# Nanobody variants against a putative serine 3-dehydrogenase

The target is a putative serine 3-dehydrogenase from Bacilli, and the sequence used may represent one domain of it. The site considered here combines helical surfaces, a short loop and a β-strand.

Target sequence: MSMKGKVVVIMGASSGIGAATANLLASQGAKLSLAARRLDRLTAIQAQNPTATIKVFTADVTKAADVQAVITGTLAEYGRIDVLFNNAGIMPVNNLNQGAQQEWQQMLDINVNGVLNGINAVLPIMRKQTI

Starting nanobody (VHH, 123 residues): EVQLLESGGGEVQPGGSLRLSCAASGFTFSDYLMSWYRQAPGKQREWVSTILRDGEPLYAESVKGRFTISRDNAKNTLYLQMSSLRAEDTAVYYCATPPIRDRGVRVPTTRYWGQGTLVTVKP

This is the structural model for those sequences.
């Protein structure tokens, strides 16, 4: 089964695994929407894959409106979404005794709420595509 | 009108050095990362190096340690210092913008390319 022509959204695309996944899928001919907080890193992925179809978005996965904008922008550009990779995540360690509640909250916001925001935004669209 | 003009190519012996320049105009140079690519005869164009807005360089593994990318925002100029050149480095070298997506920007395409400058490393 080929990824050529498949529309893939990667949330957290500027991280090591997310960036590696983006480069791999680009080499396989996928159409990509890449989202992360660090636009310069996403644009560098575009530069590394100059013949690939890659659109980039600045987005914070903890903000449902940002995630929705990525999904809406992907539909406007490609007309469909075949795969969503939820790759954003953090695990802060060290010095958890001070400020730990803020770090726990950030981890839950990114790792849990960020994934749910992605699912909520994409699920209605994927259901329509199968009908 | 976005224009990119490469210069500095030529013939060198193996182990030699060249410095490529790319003069940019028609857009706000300091707002964007800039990249070098190359295309050897019969091959696809490949990425060589990128310099981010803040000056952080990125390199393809094949050139890391031998090439140095830099930029001068006051002169709207991108550079590639090439050292320890090998026959495999023979190619036409191009500078390029990233895709430009800003609303209200007069640059209409996803990416602009220069015309290229030929680098030949003799066998």
């Amino acid at each position: 089964m080929s990824m050529k022509g498949k529309v893939v959204v990667i949330m957290g695309a500027s991280s090591g695994i997310g960036a590696a996944t983006a480069n791999l899928l680009a080499s396989q001919g996928a159409k990509l929407s890449l989202a992360a907080r660090r636009l310069d890193r996403l644009t560098a992925i575009q530069a590394q894959n100059p013949t690939a179809t890659i659109k980039v978005f600045t987005a914070d996965v903890t903000k449902a409106a940002d995630v929705q904008a990525v999904i809406t922008g992907t539909l406007a550009e490609y007309g469909r979404i075949d795969v969503l990779f939820n790759n954003a995540g953090i695990m802060p360690v060290n010095n958890l005794n001070q400020g730990a509640q803020q770090e726990w909250q950030q981890m839950l916001d990114i790792n849990v709420n960020g994934v749910l925001n992605g699912i909520n935004a994409v699920l209605p669209i994927m259901r329509k595509q199968t009908i | 009108e976005v224009q990119l003009l490469e210069s500095g190519g030529g013939e060198v012996q193996p182990g030699g050095s060249l410095r490529l320049s790319c003069a940019a105009s028609g857009f706000t140079f300091s707002d964007y990362l800039m990249s070098w690519y190359r295309q050897a005869p019969g091959k696809q164009r490949e990425w060589v190096s990128t310099i981010l807005r803040d000056g952080e360089p990125l390199y393809a593994e094949s050139v890391k340690g031998r090439f140095t990318i830099s930029r001068d925002n006051a002169k709207n100029t991108l550079y590639l210092q090439m050292s320890s050149l090998r026959a495999e480095d023979t190619a036409v070298y191009y500078c390029a913008t990233p895709p430009i997506r800003d609303r209200g920007v007069r640059v209409p395409t996803t990416r602009y390319w220069g015309q290229g400058t030929l680098v030949t490393v003799k066998p």

Numbering runs sequentially along each chain and follows no antibody scheme. On the target, the site comprises a helix spanning L39 to Q48, the loop residues N49 and P50, the strand from V56 to A59, and a helical face from D66 to E77.

All structures and binding changes described here are computed predictions, not laboratory measurements. Each round ranks a variant against the working design, meaning the best design so far, and every mutation is in the binder.

## The CDR loops

Round 1 combines R53->W in CDR2 with P99->A in CDR3. The starting design cannot be placed reliably on the target, so neither original residue has assignable contacts. Put simply, the pair is predicted to make the binder stick less tightly. The variant's placement is also uncertain, leaving no structural explanation, and both mutations are dropped.

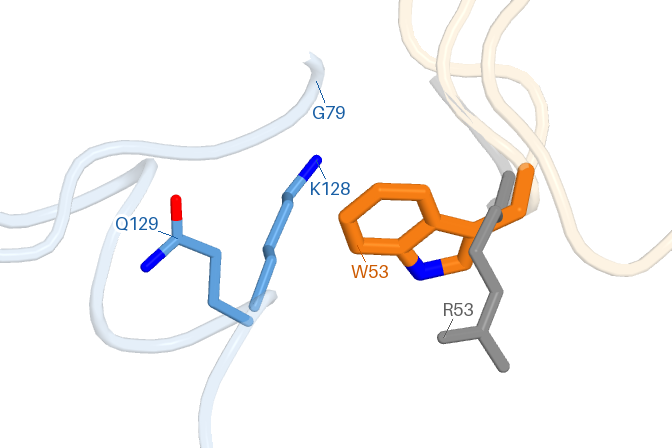
R53->W near target G79, K128 and Q129 (blue), with the old side chain in gray, the new one in orange and the old binder laid onto the new pose. Here and below, any dashes link polar atoms that lie close in one sampled model; the description keeps to bonds found in a majority of the models.

Round 2 makes R101->Q in CDR3, exchanging a positive charge with no known partner for a neutral amide. The model suggests that recognition of the target is essentially unaffected. There is still no dependable pose, and the starting sequence remains the working design.

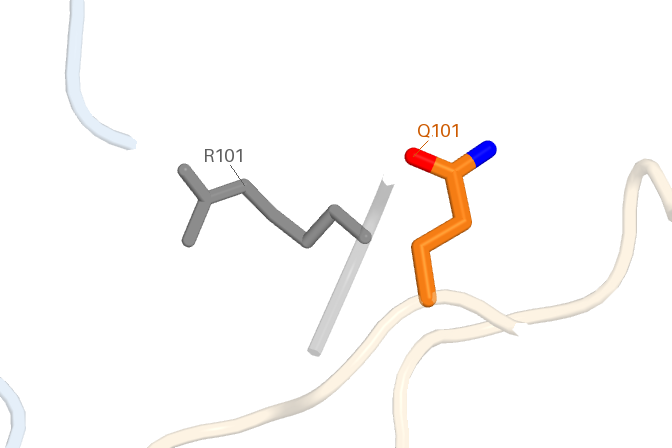
R101->Q, with the old binder laid onto the new pose and no target residue close enough to draw.

Round 3 pairs S35->A in CDR1 with R111->L in CDR3, removing a hydroxyl and a charged group whose contacts are likewise undefined. The computed change in binding is a decrease. Without a trustworthy complex the loss cannot be traced to either mutation, and neither is kept.

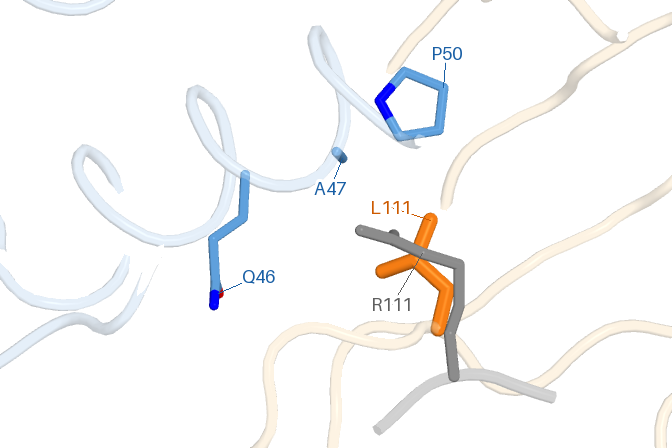
R111->L with target Q46, A47 and P50.

Round 4 introduces E56->W in CDR2 and R101->F in CDR3, replacing charged residues that have no established contacts with aromatics. Given these mutations, the variant is expected to fall short of the working design in binding. The added hydrophobic surface brings no settled pose, and the variant is set aside.

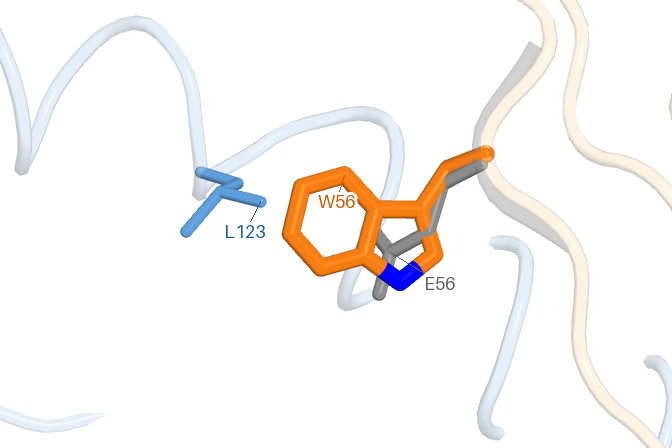
E56->W near target L123, with the old binder laid onto the new pose.

Round 5 combines R53->S in CDR2 with P98->I in CDR3, again at positions without defined partners. This variant is predicted to bind far more avidly than the working design, and it takes over that role. The complex now has a credible pose, in which binder I98 rests against target T43, Q46 and A47, while binder S53 makes no persistent contact. Isoleucine plausibly supplies a nonpolar surface for the helix and frees the backbone from proline's constraint. Removing the bulky arginine may also help, and the two effects are not separated.

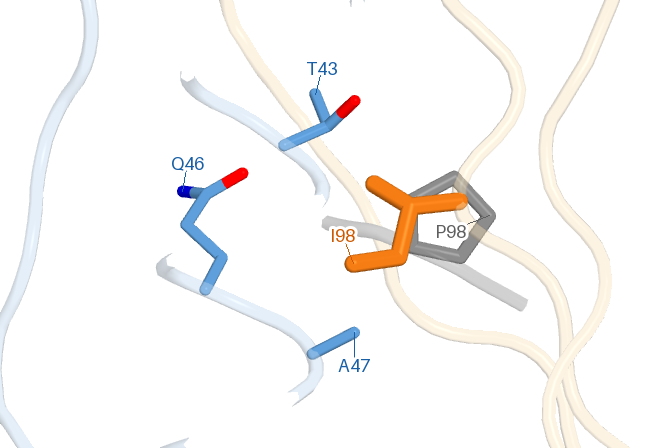
P98->I with target T43, Q46 and A47.

## The L39 to Q48 helix and its adjoining loop

Round 6 tests L52->E in CDR2 with R111->M. Binder L52 lies against target R41, while binder R111 hydrogen-bonds to the backbone of target Q46 and contacts P50. With the working design as reference, predicted binding is far worse, and the pair is rejected. The variant can no longer be placed reliably. Methionine cannot donate arginine's side-chain hydrogen bond, and glutamate may sacrifice leucine's packing despite the positive charge nearby, so either could be responsible.

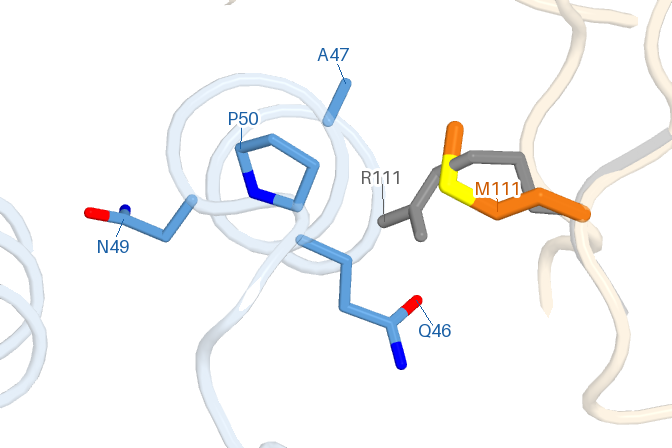
R111->M with target Q46, A47, N49 and P50, the variant laid onto the earlier design's pose.

Round 7 makes I100->R at a CDR3 position that touches target L39 and T43. In short, the binder is expected to stick about as tightly as before. R100 keeps the L39 contact and forms a salt bridge with target D40, but leaves T43. Elsewhere, binder V105 reaches target D66, and binder T109 stops packing against target Q46. These gains and losses may offset each other, and I100 stays.

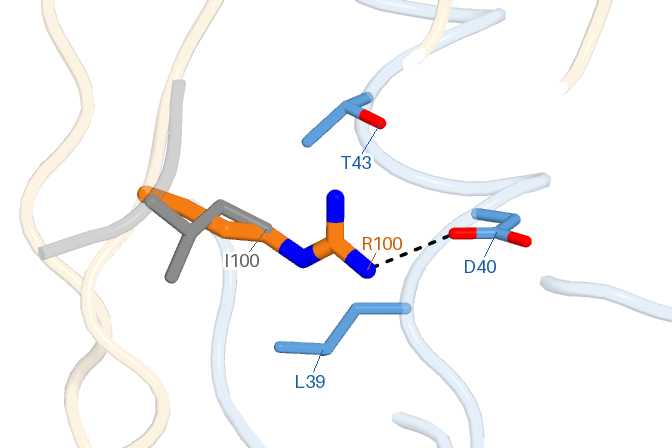
I100->R with target L39, D40 and T43.

Round 8 combines L52->D with I100->Y, altering the leucine beside target R41 and the isoleucine beside target L39 and T43. The model suggests that the pair greatly hinders recognition. No reliable pose remains, and the working design is unchanged. As in round 6, an acid at position 52 accompanies a large loss. This hints that target R41 is better met here by nonpolar packing, although neither acid is tested alone.

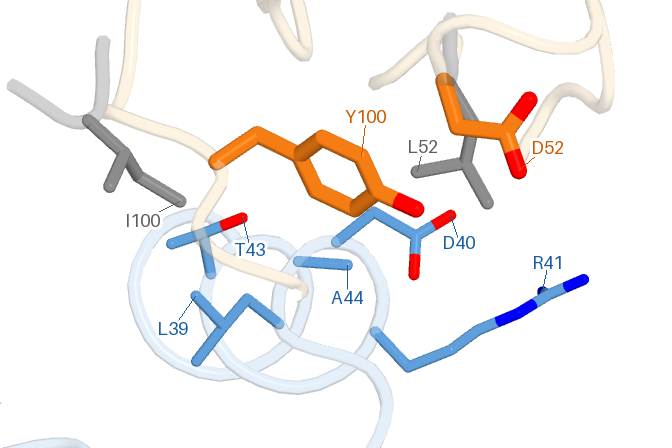
I100->Y and L52->D with target L39, D40, R41, T43 and A44, the variant laid onto the earlier design's pose.

Round 9 makes I100->H, replacing the same isoleucine next to target L39 and T43. The computed change in binding is an increase, and H100 enters the working design. The histidine contacts only target L39. Binder V105 gains target D66, while framework W47 of the binder loses target A47. A compact polar ring may suit this spot, but the contacts do not explain the gain, since the arginine variant also acquires the D66 contact.

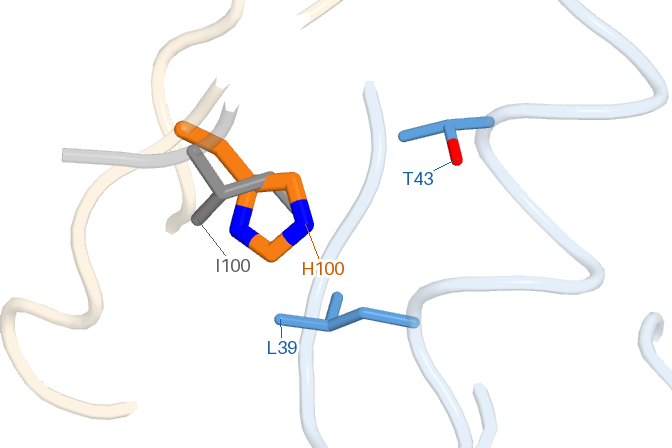
I100->H with target L39 and T43.

Round 10 introduces D102->P in CDR3, where the aspartate only grazes target L39. Given this mutation, the variant is expected to fall far short of the working design in binding, and it is not adopted. P102 sits against target L39, but binder I98 loses target A47, binder H100 loses target L39, and binder V105 loses target F57. Such scattered losses suggest that proline, in this loop sequence, bends CDR3 away from its previous fit.

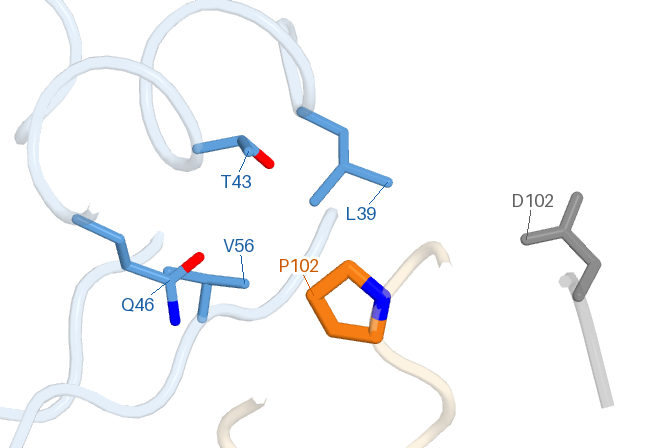
D102->P with target L39, T43, Q46 and V56, the old binder laid onto the new pose.

Round 11 pairs H100->W with R111->Y. The histidine touches target L39, and the arginine engages the target's Q46 backbone and P50. The variant is predicted to bind about as well as the working design, which is retained. W100 covers target L39, D40 and T43. Y111 preserves the backbone hydrogen bond and lies against target Q46 and P50, while binder T109 loses its packing against Q46. Tyrosine may stand in for arginine because both offer a donor on a long side chain, though the mutations could also mask each other.

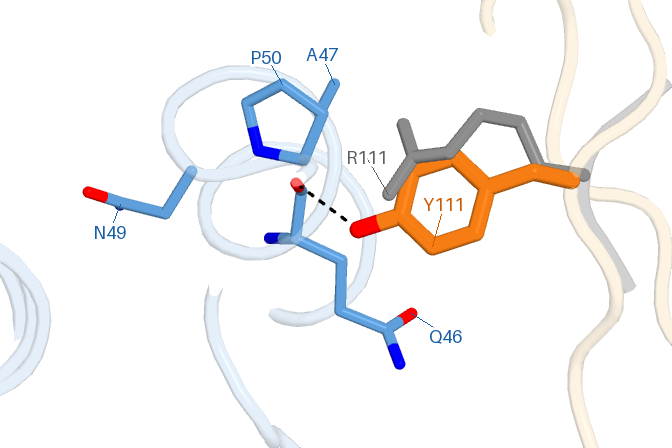
R111->Y with target Q46, A47, N49 and P50.

Round 12 combines S35->W with R111->E. The serine makes only glancing contact with target A47, and the arginine still meets target Q46 and P50. Relative to the working design, modelled binding is far worse, and both mutations are discarded. The pose becomes indeterminate. Tryptophan may crowd a space that fits serine, and a glutamate carboxylate cannot donate a hydrogen bond to the target backbone, but their contributions are unresolved.

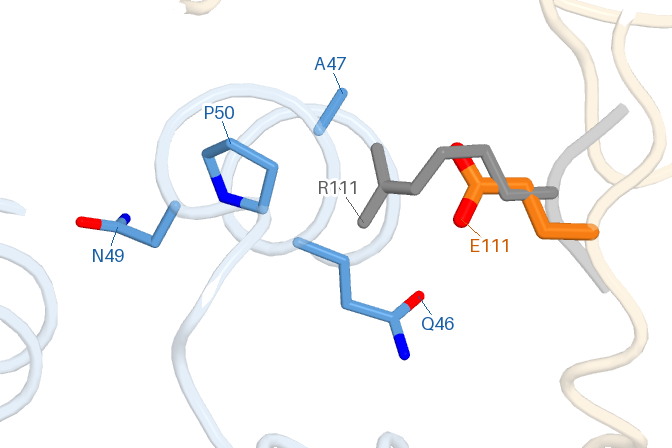
R111->E with target Q46, A47, N49 and P50.

## CDR3 and the V56 to A59 strand

Round 13 makes P99->I together with D102->P. Binder P99 has no persistent target contact, and binder D102 just brushes target L39. Put simply, the pair is predicted to make the binder stick more tightly, and both mutations are carried forward. I99 likewise has no stable partner and P102 only skims L39, but binder G104 gains a backbone hydrogen bond to target T58. Because D102->P alone fares far worse on the same parent, P99->I accounts for the reversal. A plausible reading is that the loop accommodates proline at 102 once the proline at 99 is gone. Whether I99 would help by itself is untested.

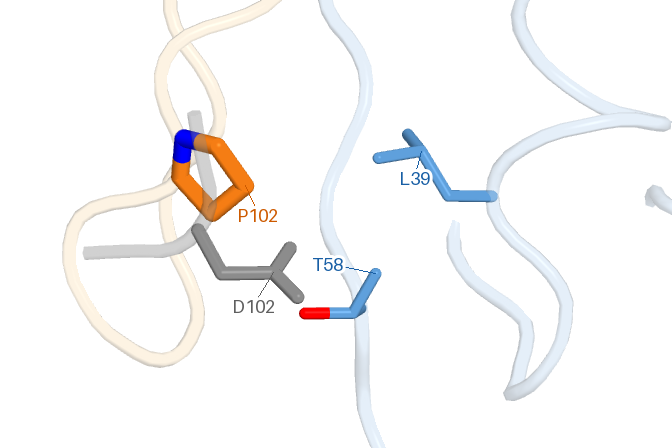
D102->P with target L39 and T58.

Round 14 introduces V107->Y in CDR3. The valine nestles among target L39, V56, F57 and T58, and its backbone hydrogen-bonds to that of V56. The model suggests that the mutation hinders recognition, so V107 stays. Y107 retains only L39. Binder G104 loses its bond to target T58, and binder V105 leaves target F57 and D66, although binder H100 gains packing and a hydrogen bond with target T43. The larger ring probably pushes the loop off the strand.

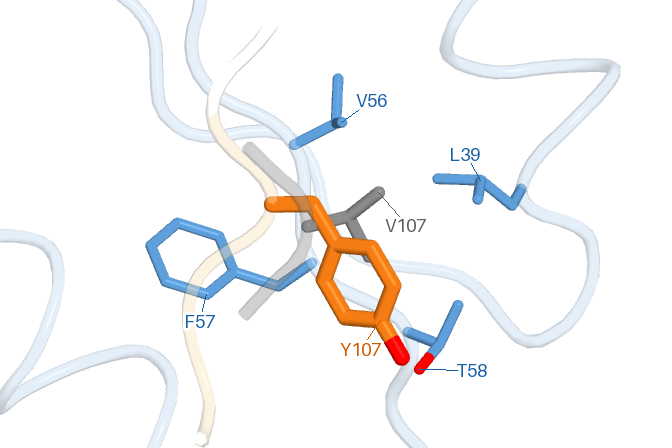
V107->Y with target L39, V56, F57 and T58.

## The charged patch at D40 and R41

Round 15 pairs E56->S with H100->W. Binder E56 forms a salt bridge with target R41, and binder H100 contacts target L39. The computed change in binding is negligible, and the working design stands. S56 has no lasting contact, whereas W100 again spans target L39, D40 and T43, and binder W47 regains target A47. Binder D54 is no longer close to the like charge of target D40, but binder G104 loses its bond to target T58. Added packing and reduced repulsion may balance the lost polar interactions.

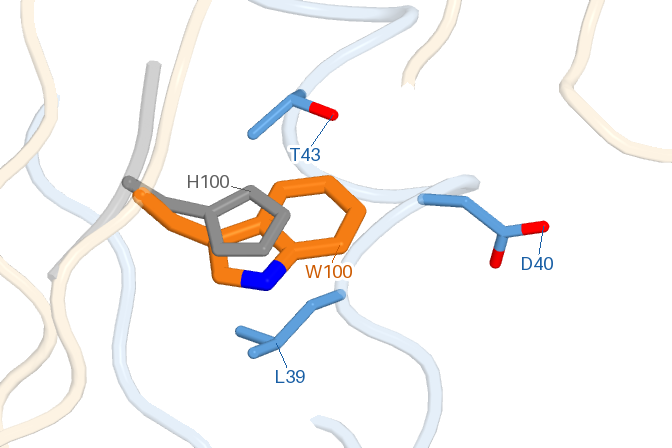
H100->W with target L39, D40 and T43.

## The whole interface

The best design overall is the round 13 variant, carrying R53->S, P98->I, P99->I, I100->H and D102->P. It is predicted to bind far better than the start, and its interface is modelled with confidence.

Final sequence: EVQLLESGGGEVQPGGSLRLSCAASGFTFSDYLMSWYRQAPGKQREWVSTILSDGEPLYAESVKGRFTISRDNAKNTLYLQMSSLRAEDTAVYYCATIIHRPRGVRVPTTRYWGQGTLVTVKP

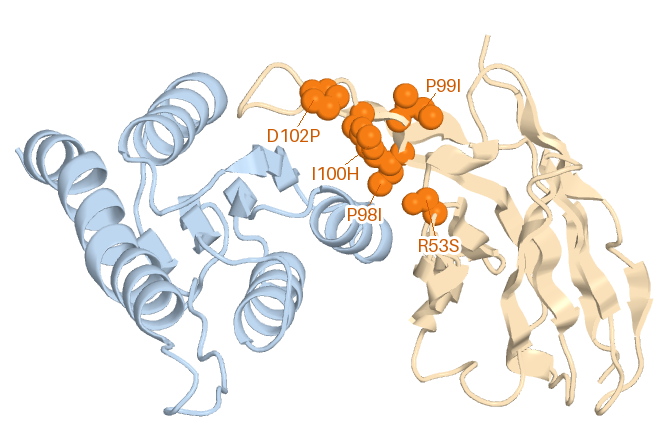
The final complex, with the target in pale blue, the binder in pale orange and side chains that differ from the start as orange spheres.

The predictions favor a binder whose CDR3 pairs with the target strand while covering the neighbouring helix. Binder V105 and V107 bond backbone to backbone with target T58 and V56, respectively, and compact valine is preferred to tyrosine at 107. Between them, binder R106 forms a salt bridge with target E77, although its importance is untested.

Along the helix, the favored design has aliphatic residues at binder position 98, against target Q46 and A47, and at 52, against target R41. Histidine is preferred to isoleucine at 100, where tryptophan appears tolerated but shows no net advantage in the pairs tried. Position 111 seems to need a long hydrogen-bond donor, arginine or tyrosine, for the target's Q46 backbone. Binder L33, Y37, W47 and T109 add helix contacts that are never varied.

The predictions disfavor a bulky ring at 107 and simultaneous prolines at 99 and 102. On the weaker evidence of paired mutations, they also argue against acids at 52, tryptophan at 35, and leucine, methionine or glutamate at 111.